The binder covered a surface formed by β-strands and adjoining loops of a thioesterase domain-containing protein from Rhodobacterales.

The target had the sequence: MTPQSAQIILDENFADWVKALDLRVQAIDADHALIRMPLADHLARVGGIVSGQALAALADTTMVLAAVAHAGEFKPFATTDLHTQFLRPGVGTAILCRAEVVRAGRALVFARCDMTEEDSGKKVATATATFYAP

The starting design was an 89-residue minibinder: SEERRRRLRERLRRLGRELYPDAELTDEDLDFAVDFFEAQEGRPIEEMSDDHLRYQLLEFVPLIEADENPDFDLAAALAEVAAELAAAQ

Backbone model:
Amino acid sequence: MTPQSAQIILDENFADWVKALDLRVQAIDADHALIRMPLADHLARVGGIVSGQALAALADTTMVLAAVAHAGEFKPFATTDLHTQFLRPGVGTAILCRAEVVRAGRALVFARCDMTEEDSGKKVATATATFYAP
Amino acid sequence: SEERRRRLRERLRRLGRELYPDAELTDEDLDFAVDFFEAQEGRPIEEMSDDHLRYQLLEFVPLIEADENPDFDLAAALAEVAAELAAAQ
């Protein structure tokens, strides 16, 4: 899977509100995905701080793409849980989300990610998720 | 360290067995649980109370069982977890 093929999956198979985040796949391989989310006004709260809702959506989407890359095909993974921890206010030009598959079994994929400010490199959030595809 | 891993596995196995007496968690499952719970919380297991770990394990064990056993009804198991949490309010 390449960044281009992963971008097509995102553009063709994800809900319109997810696509409104303007997500760009920067890198992807068998167990990892890197997505850039630009910080536009509609994603920020007062003071230019990215919303927690946007971060959670970025995290879920990036981890799903890592799971798809691991599987080698698009599967309609159902998220069974998503745990996000917000560590500090996110500001600047964009947020980078780096996701990895932690464990994949017969029907479940466990993933994690870190979200950092592009400009500063500071970690703003982390997340974990479990995906089910029988 | 190997000693830290052994200690944490023993702690999680004890707590998991309290919740699910028939569950058989391998060392691999327990090492994974340590890593995954630390990733979720952003802090070491040592800083988490046994009650907190019980909440984590309550959902974790059915997920592992469902992954290993095609006949395991994950939806039913998670519904029971949700009902138990609601009753504890």
């Amino acid at each position: 899977m390449t960044p281009q093929s992963a971008q097509i999956i995102l553009d063709e198979n994800f809900a319109d509100w997810v696509k409104a985040l303007d997500l760009r796949v920067q890198a992807i391989d068998a167990d990892h995905a890197l997505i850039r989310m630009p910080l536009a006004d509609h994603l920020a709260r007062v003071g230019g701080i990215v919303s927690g809702q946007a971060l959670a959506a970025l995290a879920d989407t990036t981890m799903v793409l890592a799971a798809v890359a691991h599987a080698g095909e698009f599967k309609p993974f159902a998220t069974t849980d998503l745990h996000t921890q917000f560590l500090r206010p996110g500001v600047g030009t964009a947020i980078l989300c780096r996701a990895e598959v932690v464990r994949a079994g017969r029907a479940l994929v466990f993933a994690r990610c870190d979200m950092t400010e592009e400009d500063s490199g500071k970690k703003v959030a982390t997340a974990t998720a479990t995906f089910y595809a029988p | 360290s190997e000693e830290r891993r052994r200690r944490l596995r023993e702690r999680l196995r004890r707590l998991g067995r309290e919740l699910y007496p028939d569950a058989e968690l391998t060392d691999e499952d327990l090492d994974f649980a340590v890593d995954f719970f630390e990733a979720q919380e952003g802090r070491p297991i040592e800083e988490m109370s046994d009650d907190h770990l019980r909440y984590q394990l309550l959902e974790f064990v059915p997920l592992i069982e469902a992954d290993e056993n095609p006949d395991f009804d994950l939806a039913a198991a998670l519904a029971e977890v949700a009902a138990e949490l609601a009753a504890a309010q």

All structures and effects on binding were computed, and none was measured by experiment. At each step, substitutions were made in the parent sequence, meaning the best design up to that point, and were carried forward only if the variant outperformed it.

The first step changed glutamate 41, in helix 2 of the binder, to aspartate. Judged against the parent sequence, the variant's predicted hold on the target was neither firmer nor looser. The starting design could not be placed reliably on the target, so Glu41 offered no contacts for comparison. The shorter Asp41 made a backbone hydrogen bond with target Gln85, to no evident advantage, and glutamate was retained.

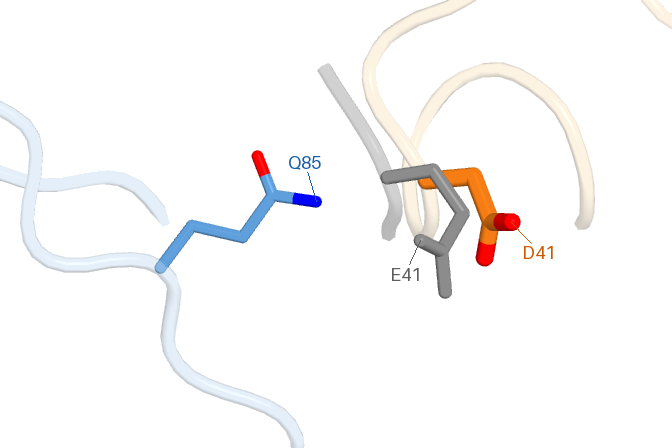
Glutamate 41 to aspartate beside target Gln85, with the old side chain in gray, the new one in orange and the target in blue. In every panel, a dashed line is a polar contact in that particular model; the text goes by what most predictions agree on, which may be fewer bonds.

Step 2 changed proline 70, in a binder loop, to aspartate. The calculations indicated that this probably impaired binding. Replacing proline frees the backbone, and aspartate adds a charge, but neither sequence had a dependable placement from which to read the cause. Proline stayed.

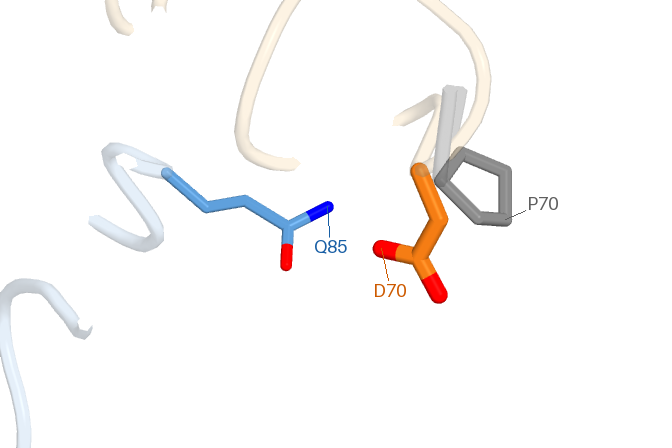
Proline 70 to aspartate near target Gln85, with the old binder superimposed on the new pose.

Step 3 converted glutamate 84, in helix 4, to alanine. The resulting sequence was predicted to bind with essentially unchanged tightness and was not adopted. Ala84 made no persistent contact with the target, consistent with a position outside the interface.

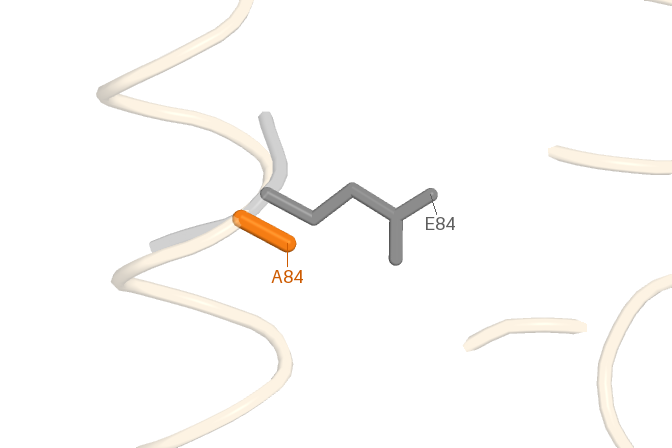
Glutamate 84 to alanine, with no target residue near enough to be drawn.

In step 4, phenylalanine 36 in helix 2 was changed to tryptophan. This binder was expected to be far tighter than the parent sequence and replaced it. Where the placement had been uncertain with phenylalanine, Trp36 now lay against target Val102, Phe110, Ala111, Thr128 and Ala129. The larger indole ring presumably covered enough of this mostly nonpolar patch of strands to anchor the helix.

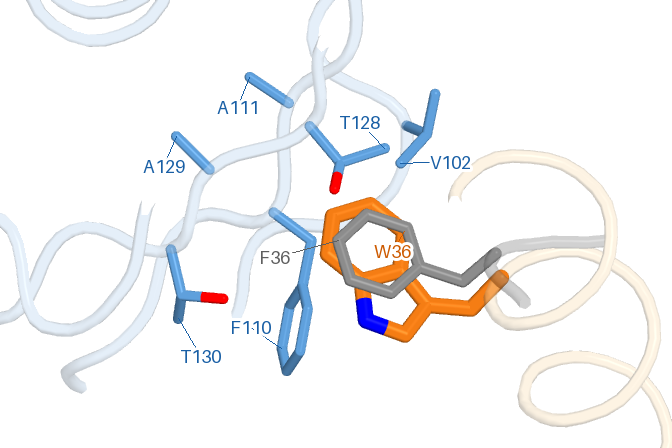
Phenylalanine 36 to tryptophan among target Val102, Phe110, Ala111, Thr128, Ala129 and Thr130.

Step 5 took tryptophan 36 to valine. Relative to the parent sequence, the modelled hold was far looser. The binder lost the defined placement it had with Trp36 against target Phe110 and its neighbours, probably because a short, branched side chain could not span the patch. Tryptophan was kept.

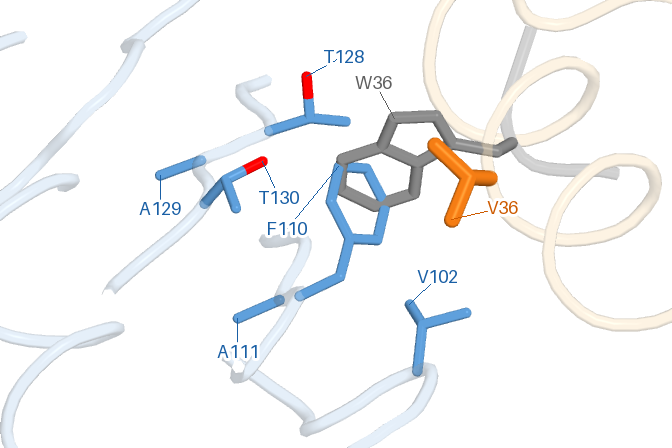
Tryptophan 36 to valine, shown with target residues including Val102, Phe110 and Thr128.

Step 6 changed phenylalanine 32, one helical turn from Trp36, to tryptophan. By the calculations, this probably weakened binding greatly, and it was discarded. Phe32 had rested on target Val102, Arg103 and Phe110, whereas Trp32 left Val102 for Ala104 and Gly105. The salt bridge to target Arg103 passed from binder Asp29 to Asp35, and binder Arg5 brought a like charge near that arginine. Binder Phe60 gained contact with target Phe110, but Trp36 lost target Ala111 and Gln40 lost target His83. The larger ring appeared to displace the surrounding interface.

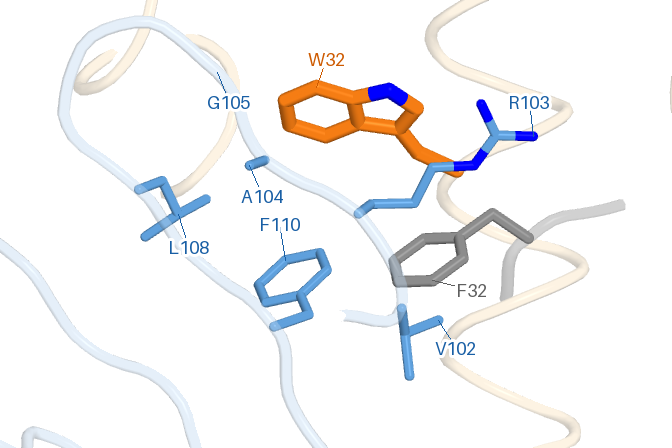
Phenylalanine 32 to tryptophan beside target Val102, Arg103, Ala104, Gly105, Leu108 and Phe110.

Step 7 combined glutamate 28 to aspartate with glutamine 40 to leucine, both in helix 2. The sequence containing them was predicted to bind far more loosely and was dropped. Glu28 had only grazed target Arg103, while Gln40 had contacted target His83 and Thr128 and made a backbone hydrogen bond with Gln85. The variant had no reliable placement. A nonpolar leucine in those polar surroundings was the likelier cause, although the substitutions were not separated.

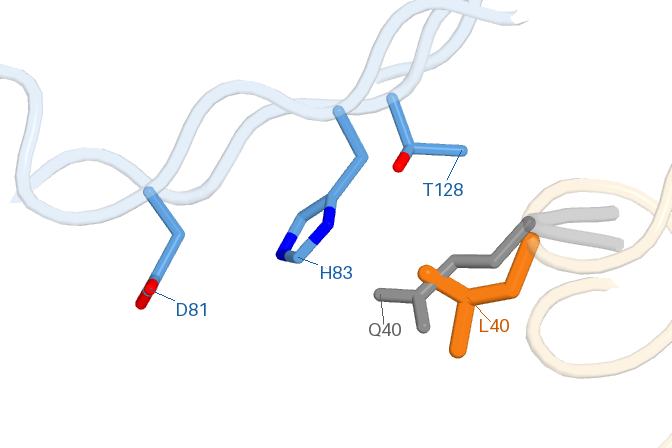
Glutamine 40 to leucine near target Asp81, His83 and Thr128.

Step 8 changed alanine 39 to glutamate and glutamine 40 to arginine in helix 2, and leucine 63 to histidine in helix 3. The binder was computed to be tighter than the parent sequence, and all three were carried forward. Ala39 had scarcely reached target Arg112 and Thr128; Glu39 lay against both and formed a salt bridge with the arginine. Arg40 added a salt bridge with target Asp81 and made backbone hydrogen bonds with both His83 and Gln85. His63 gave up the leucine's contact with target Phe110, stayed against Leu108 and Thr130, and hydrogen-bonded to Thr80 and Thr130. Each new side chain found a complementary polar partner, so none could be credited alone.

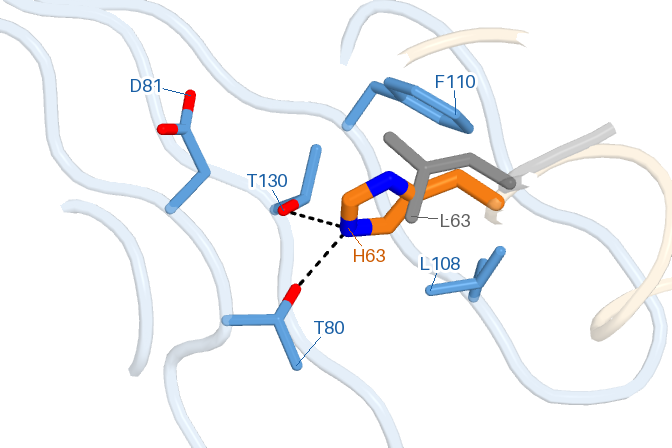
Leucine 63 to histidine among target Thr80, Asp81, Leu108, Phe110 and Thr130.

Step 9 changed aspartate 29 in helix 2 and alanine 66 in helix 3 to leucine. Compared with the parent sequence, the predicted hold was much looser, and neither was kept. Leu29 could not reproduce the aspartate's salt bridge with target Arg103. Leu66 met target Leu108 and Tyr132, but the backbone hydrogen bonds from binder positions 66 and 67 to target Arg106 disappeared. Binder Pro70 exchanged its contact with that arginine for a backbone hydrogen bond to target Tyr132, and Phe32 left target Val102. The added nonpolar contact apparently did not repay these losses.

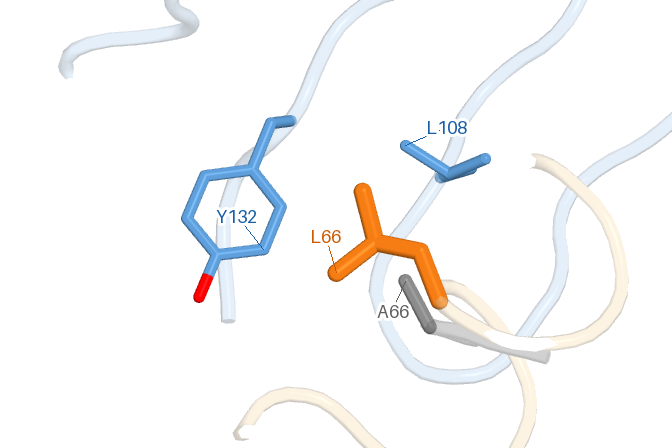
Alanine 66 to leucine beside target Leu108 and Tyr132.

Step 10 combined glutamate 28 to tyrosine, glutamate 41 to glutamine and leucine 74 to serine. Together they probably impaired binding severely, according to the model, and were rejected. The glutamates had only brushed the target, whereas Leu74 in helix 4 had leaned on target Tyr132. A small, polar serine may have removed that support, but the variant could not be positioned with confidence and the cause remained unresolved.

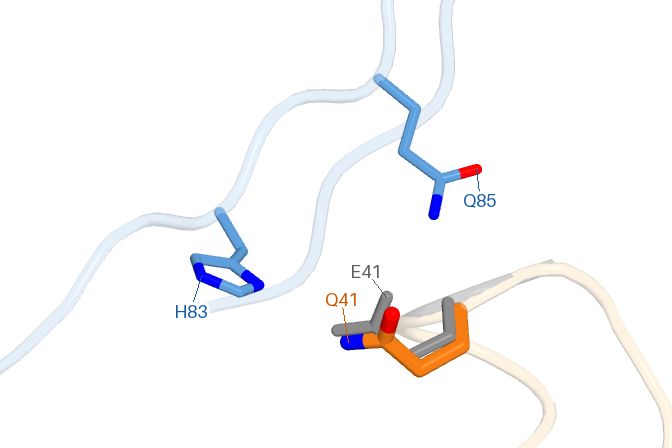
Glutamate 41 to glutamine near target His83 and Gln85.

Step 11 changed glycine 42, in the loop after helix 2, to leucine. This sequence was predicted to bind more tightly and became the parent sequence. Glycine, lacking a side chain, had made only marginal contact with target Gln85. Leu42 settled against that residue, plausibly extending the buried surface.

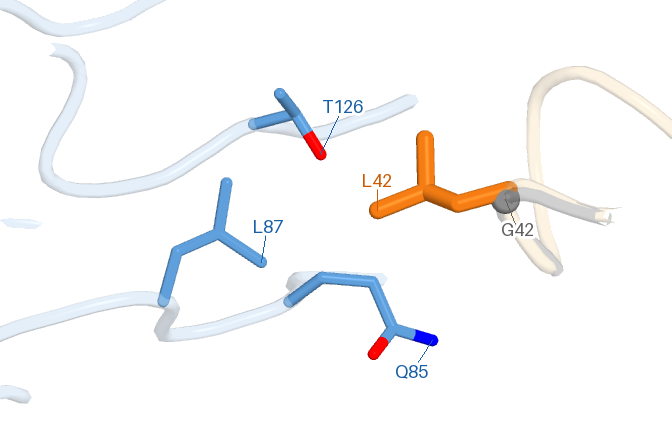
Glycine 42 to leucine beside target Gln85, Leu87 and Thr126.

Step 12 paired glutamate 41 to tyrosine with leucine 42 to isoleucine. The binder was expected to be looser than the parent sequence and was set aside. In the parent sequence, Glu41 by now hydrogen-bonded to target His83; Tyr41 merely rested against it. Ile42 preserved the contact with target Gln85. Binder Arg40 gained a hydrogen bond to target Thr128, while binder Glu39 approached the like charge of target Asp114. The lost bond, the repulsion or the altered branching could each have contributed.

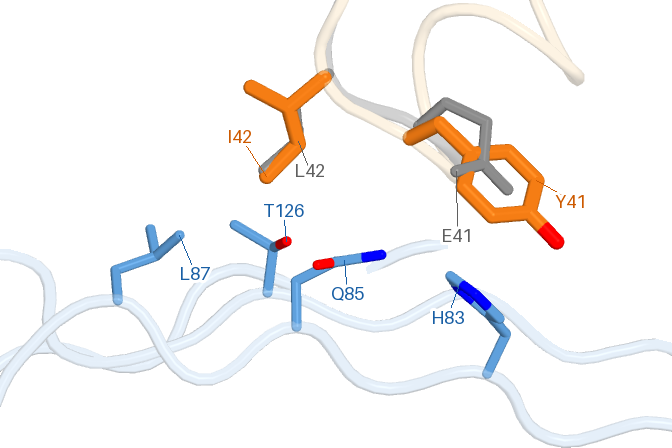
Leucine 42 to isoleucine and glutamate 41 to tyrosine, with target His83, Gln85, Leu87 and Thr126.

Step 13 changed glutamate 41 to leucine alone. Judged against the parent sequence, the computed hold was looser, so glutamate remained. Leu41 only skimmed target His83 and Gln85, and its side chain could not hydrogen-bond to the histidine. This suggested that the glutamate's bond was useful, a reading compatible with the earlier tolerance of the similarly acidic aspartate.

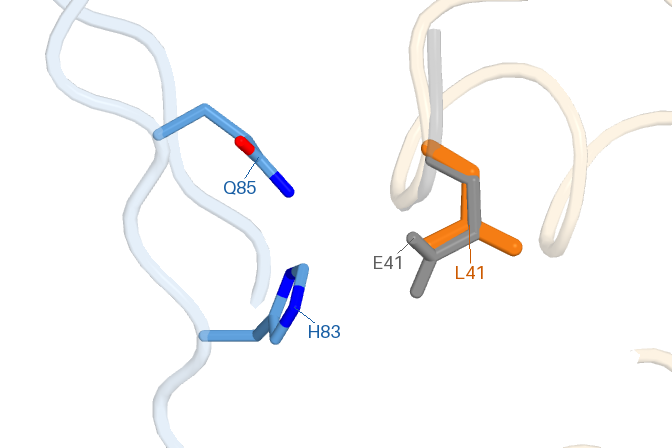
Glutamate 41 to leucine near target His83 and Gln85.

Step 14 shortened valine 81, in helix 4, to alanine. This probably made no difference to predicted binding and was not retained. Neither residue engaged the target consistently. Binder Glu39 again came near target Asp114, here without evident cost, which argued against that repulsion as the main cause in step 12.

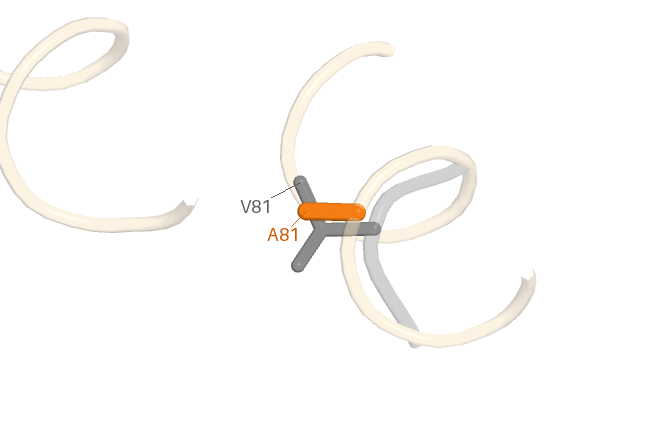
Valine 81 to alanine, with no target residue within drawing range.

Step 15 changed glutamate 68 to lysine in helix 3 and alanine 75 to tryptophan in helix 4. The sequence containing both bound more tightly in the model and became the parent sequence. Neither original residue had maintained contact with the target. Trp75 reached target Ala78, Thr80 and Tyr132, Lys68 just grazed target Arg106, and binder Glu59 came against target Asp81. The broad indole surface was the more plausible source of the gain, but it was not tested alone.

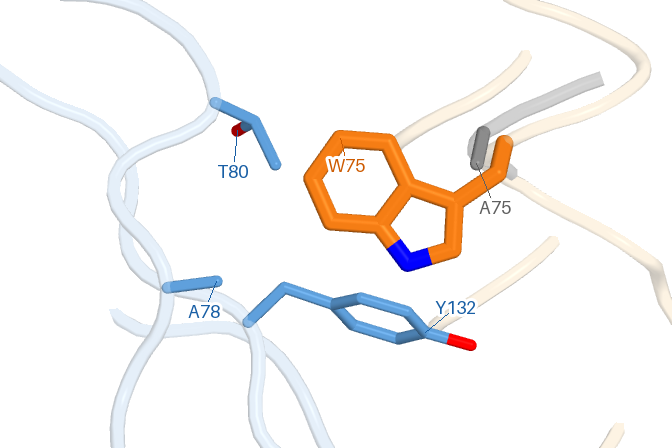
Alanine 75 to tryptophan beside target Ala78, Thr80 and Tyr132.

Step 16 converted glutamate 80, in binder helix 4, to alanine. The binder was computed to be roughly on par with the parent sequence, which was kept. Neither side chain had a lasting partner on the target. Elsewhere, binder Arg40 gained a hydrogen bond to target Thr128 and Trp36 lost contact with target Thr130, with no apparent net effect.

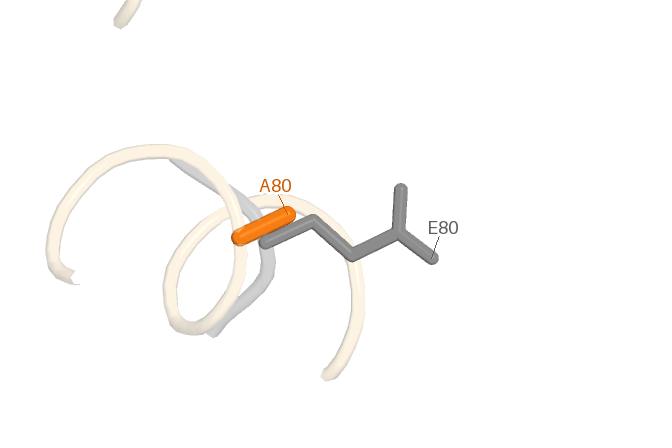
Glutamate 80 to alanine, with no target residue close enough to show.

Step 17 combined glutamate 28 to tryptophan, arginine 40 to leucine and proline 70 to phenylalanine. Relative to the parent sequence, the predicted hold was far looser, and the variant was discarded. It had no dependable placement. Leucine could not supply the salt bridge from Arg40 to target Asp81, and Pro70 had rested on target Arg106, whereas Glu28 had been peripheral. Both variants carrying Leu40 thus fared poorly, although neither isolated it.

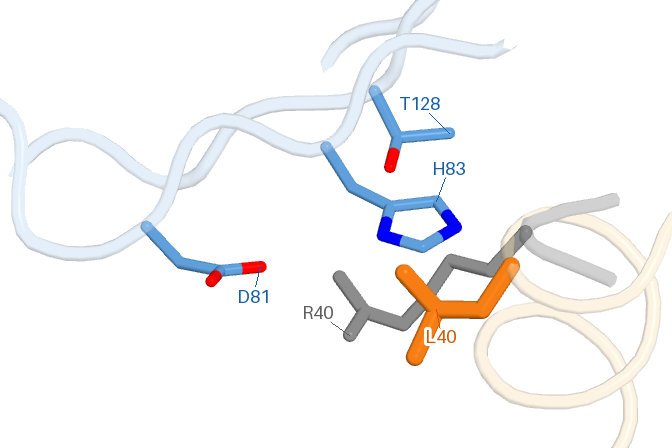
Arginine 40 to leucine near target Asp81, His83 and Thr128, with the variant superimposed on the earlier design's pose.

Step 18 changed tryptophan 36 to methionine. The calculations indicated that this probably impaired binding greatly, and tryptophan was retained. Trp36 had covered target Val102, Phe110, Ala111 and Thr128 through Thr130, of which Met36 reached only Phe110. Binder Phe60 and Ile64 also lost contact with target Phe110, and His63 lost its hydrogen bond to target Thr130. A flexible nonpolar chain seemed unable to replace the broad, rigid ring, which may also have helped to seat helix 3.

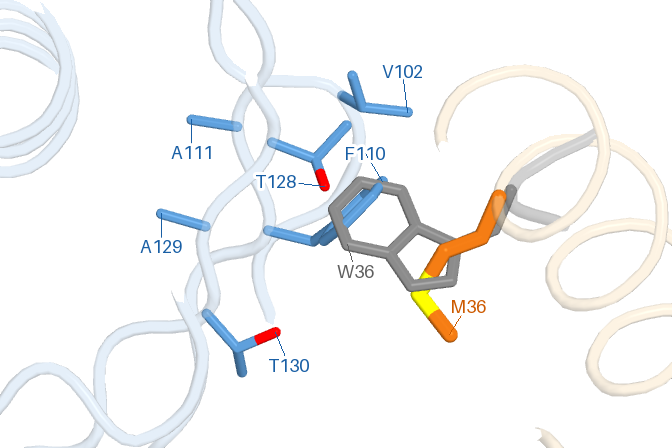
Tryptophan 36 to methionine among target Val102, Phe110, Ala111, Thr128, Ala129 and Thr130.

The best design overall was the one obtained in step 15: SEERRRRLRERLRRLGRELYPDAELTDEDLDFAVDWFEERELRPIEEMSDDHLRYQLLEFVPHIEADKNPDFDLWAALAEVAAELAAAQ

It differed from the start by Trp36, Glu39, Arg40, Leu42, His63, Lys68 and Trp75. It was predicted to bind far better than the starting design, through a confidently modelled interface.

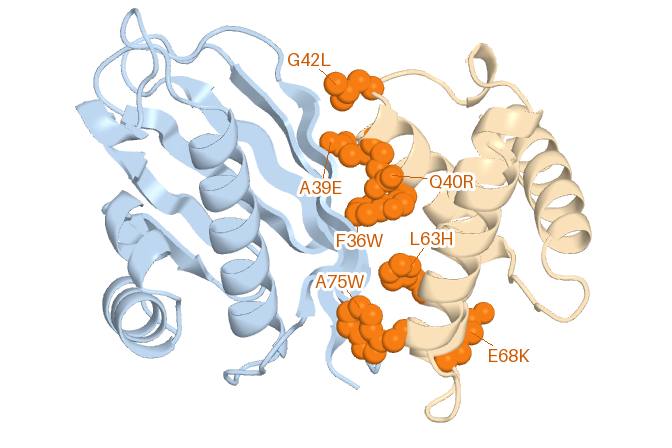
The final complex, with the target in pale blue, the binder in pale orange and the side chains that differ from the start as orange spheres.

Overall, the predictions favored a nonpolar centre surrounded by matched polar groups. The centre was tryptophan at binder position 36, on the strands around target Phe110, accompanied by binder Phe32, Phe60 and Ile64. Around it, the favored design placed acidic residues at positions 29 and 39 opposite target Arg103 and Arg112, arginine at 40 opposite target Asp81, and histidine at 63 against target Thr80 and Thr130. Binder Ala66 and Asp67 hydrogen-bonded to the target loop bearing Arg106. Further coverage came from Leu42 on target Gln85 and from Leu74 and Trp75 on target Tyr132. Glutamate was preferred to leucine at 41, although its bond to target His83 was not among the final contacts.

The predictions disfavored smaller side chains at 36, tryptophan at 32, and combinations that put leucine at 29 or 40 in place of a polar partner. Variants replacing Pro70 also fared worse, for reasons left unclear, while trimming binder positions 80, 81 or 84 to alanine, away from the target, offered no predicted benefit.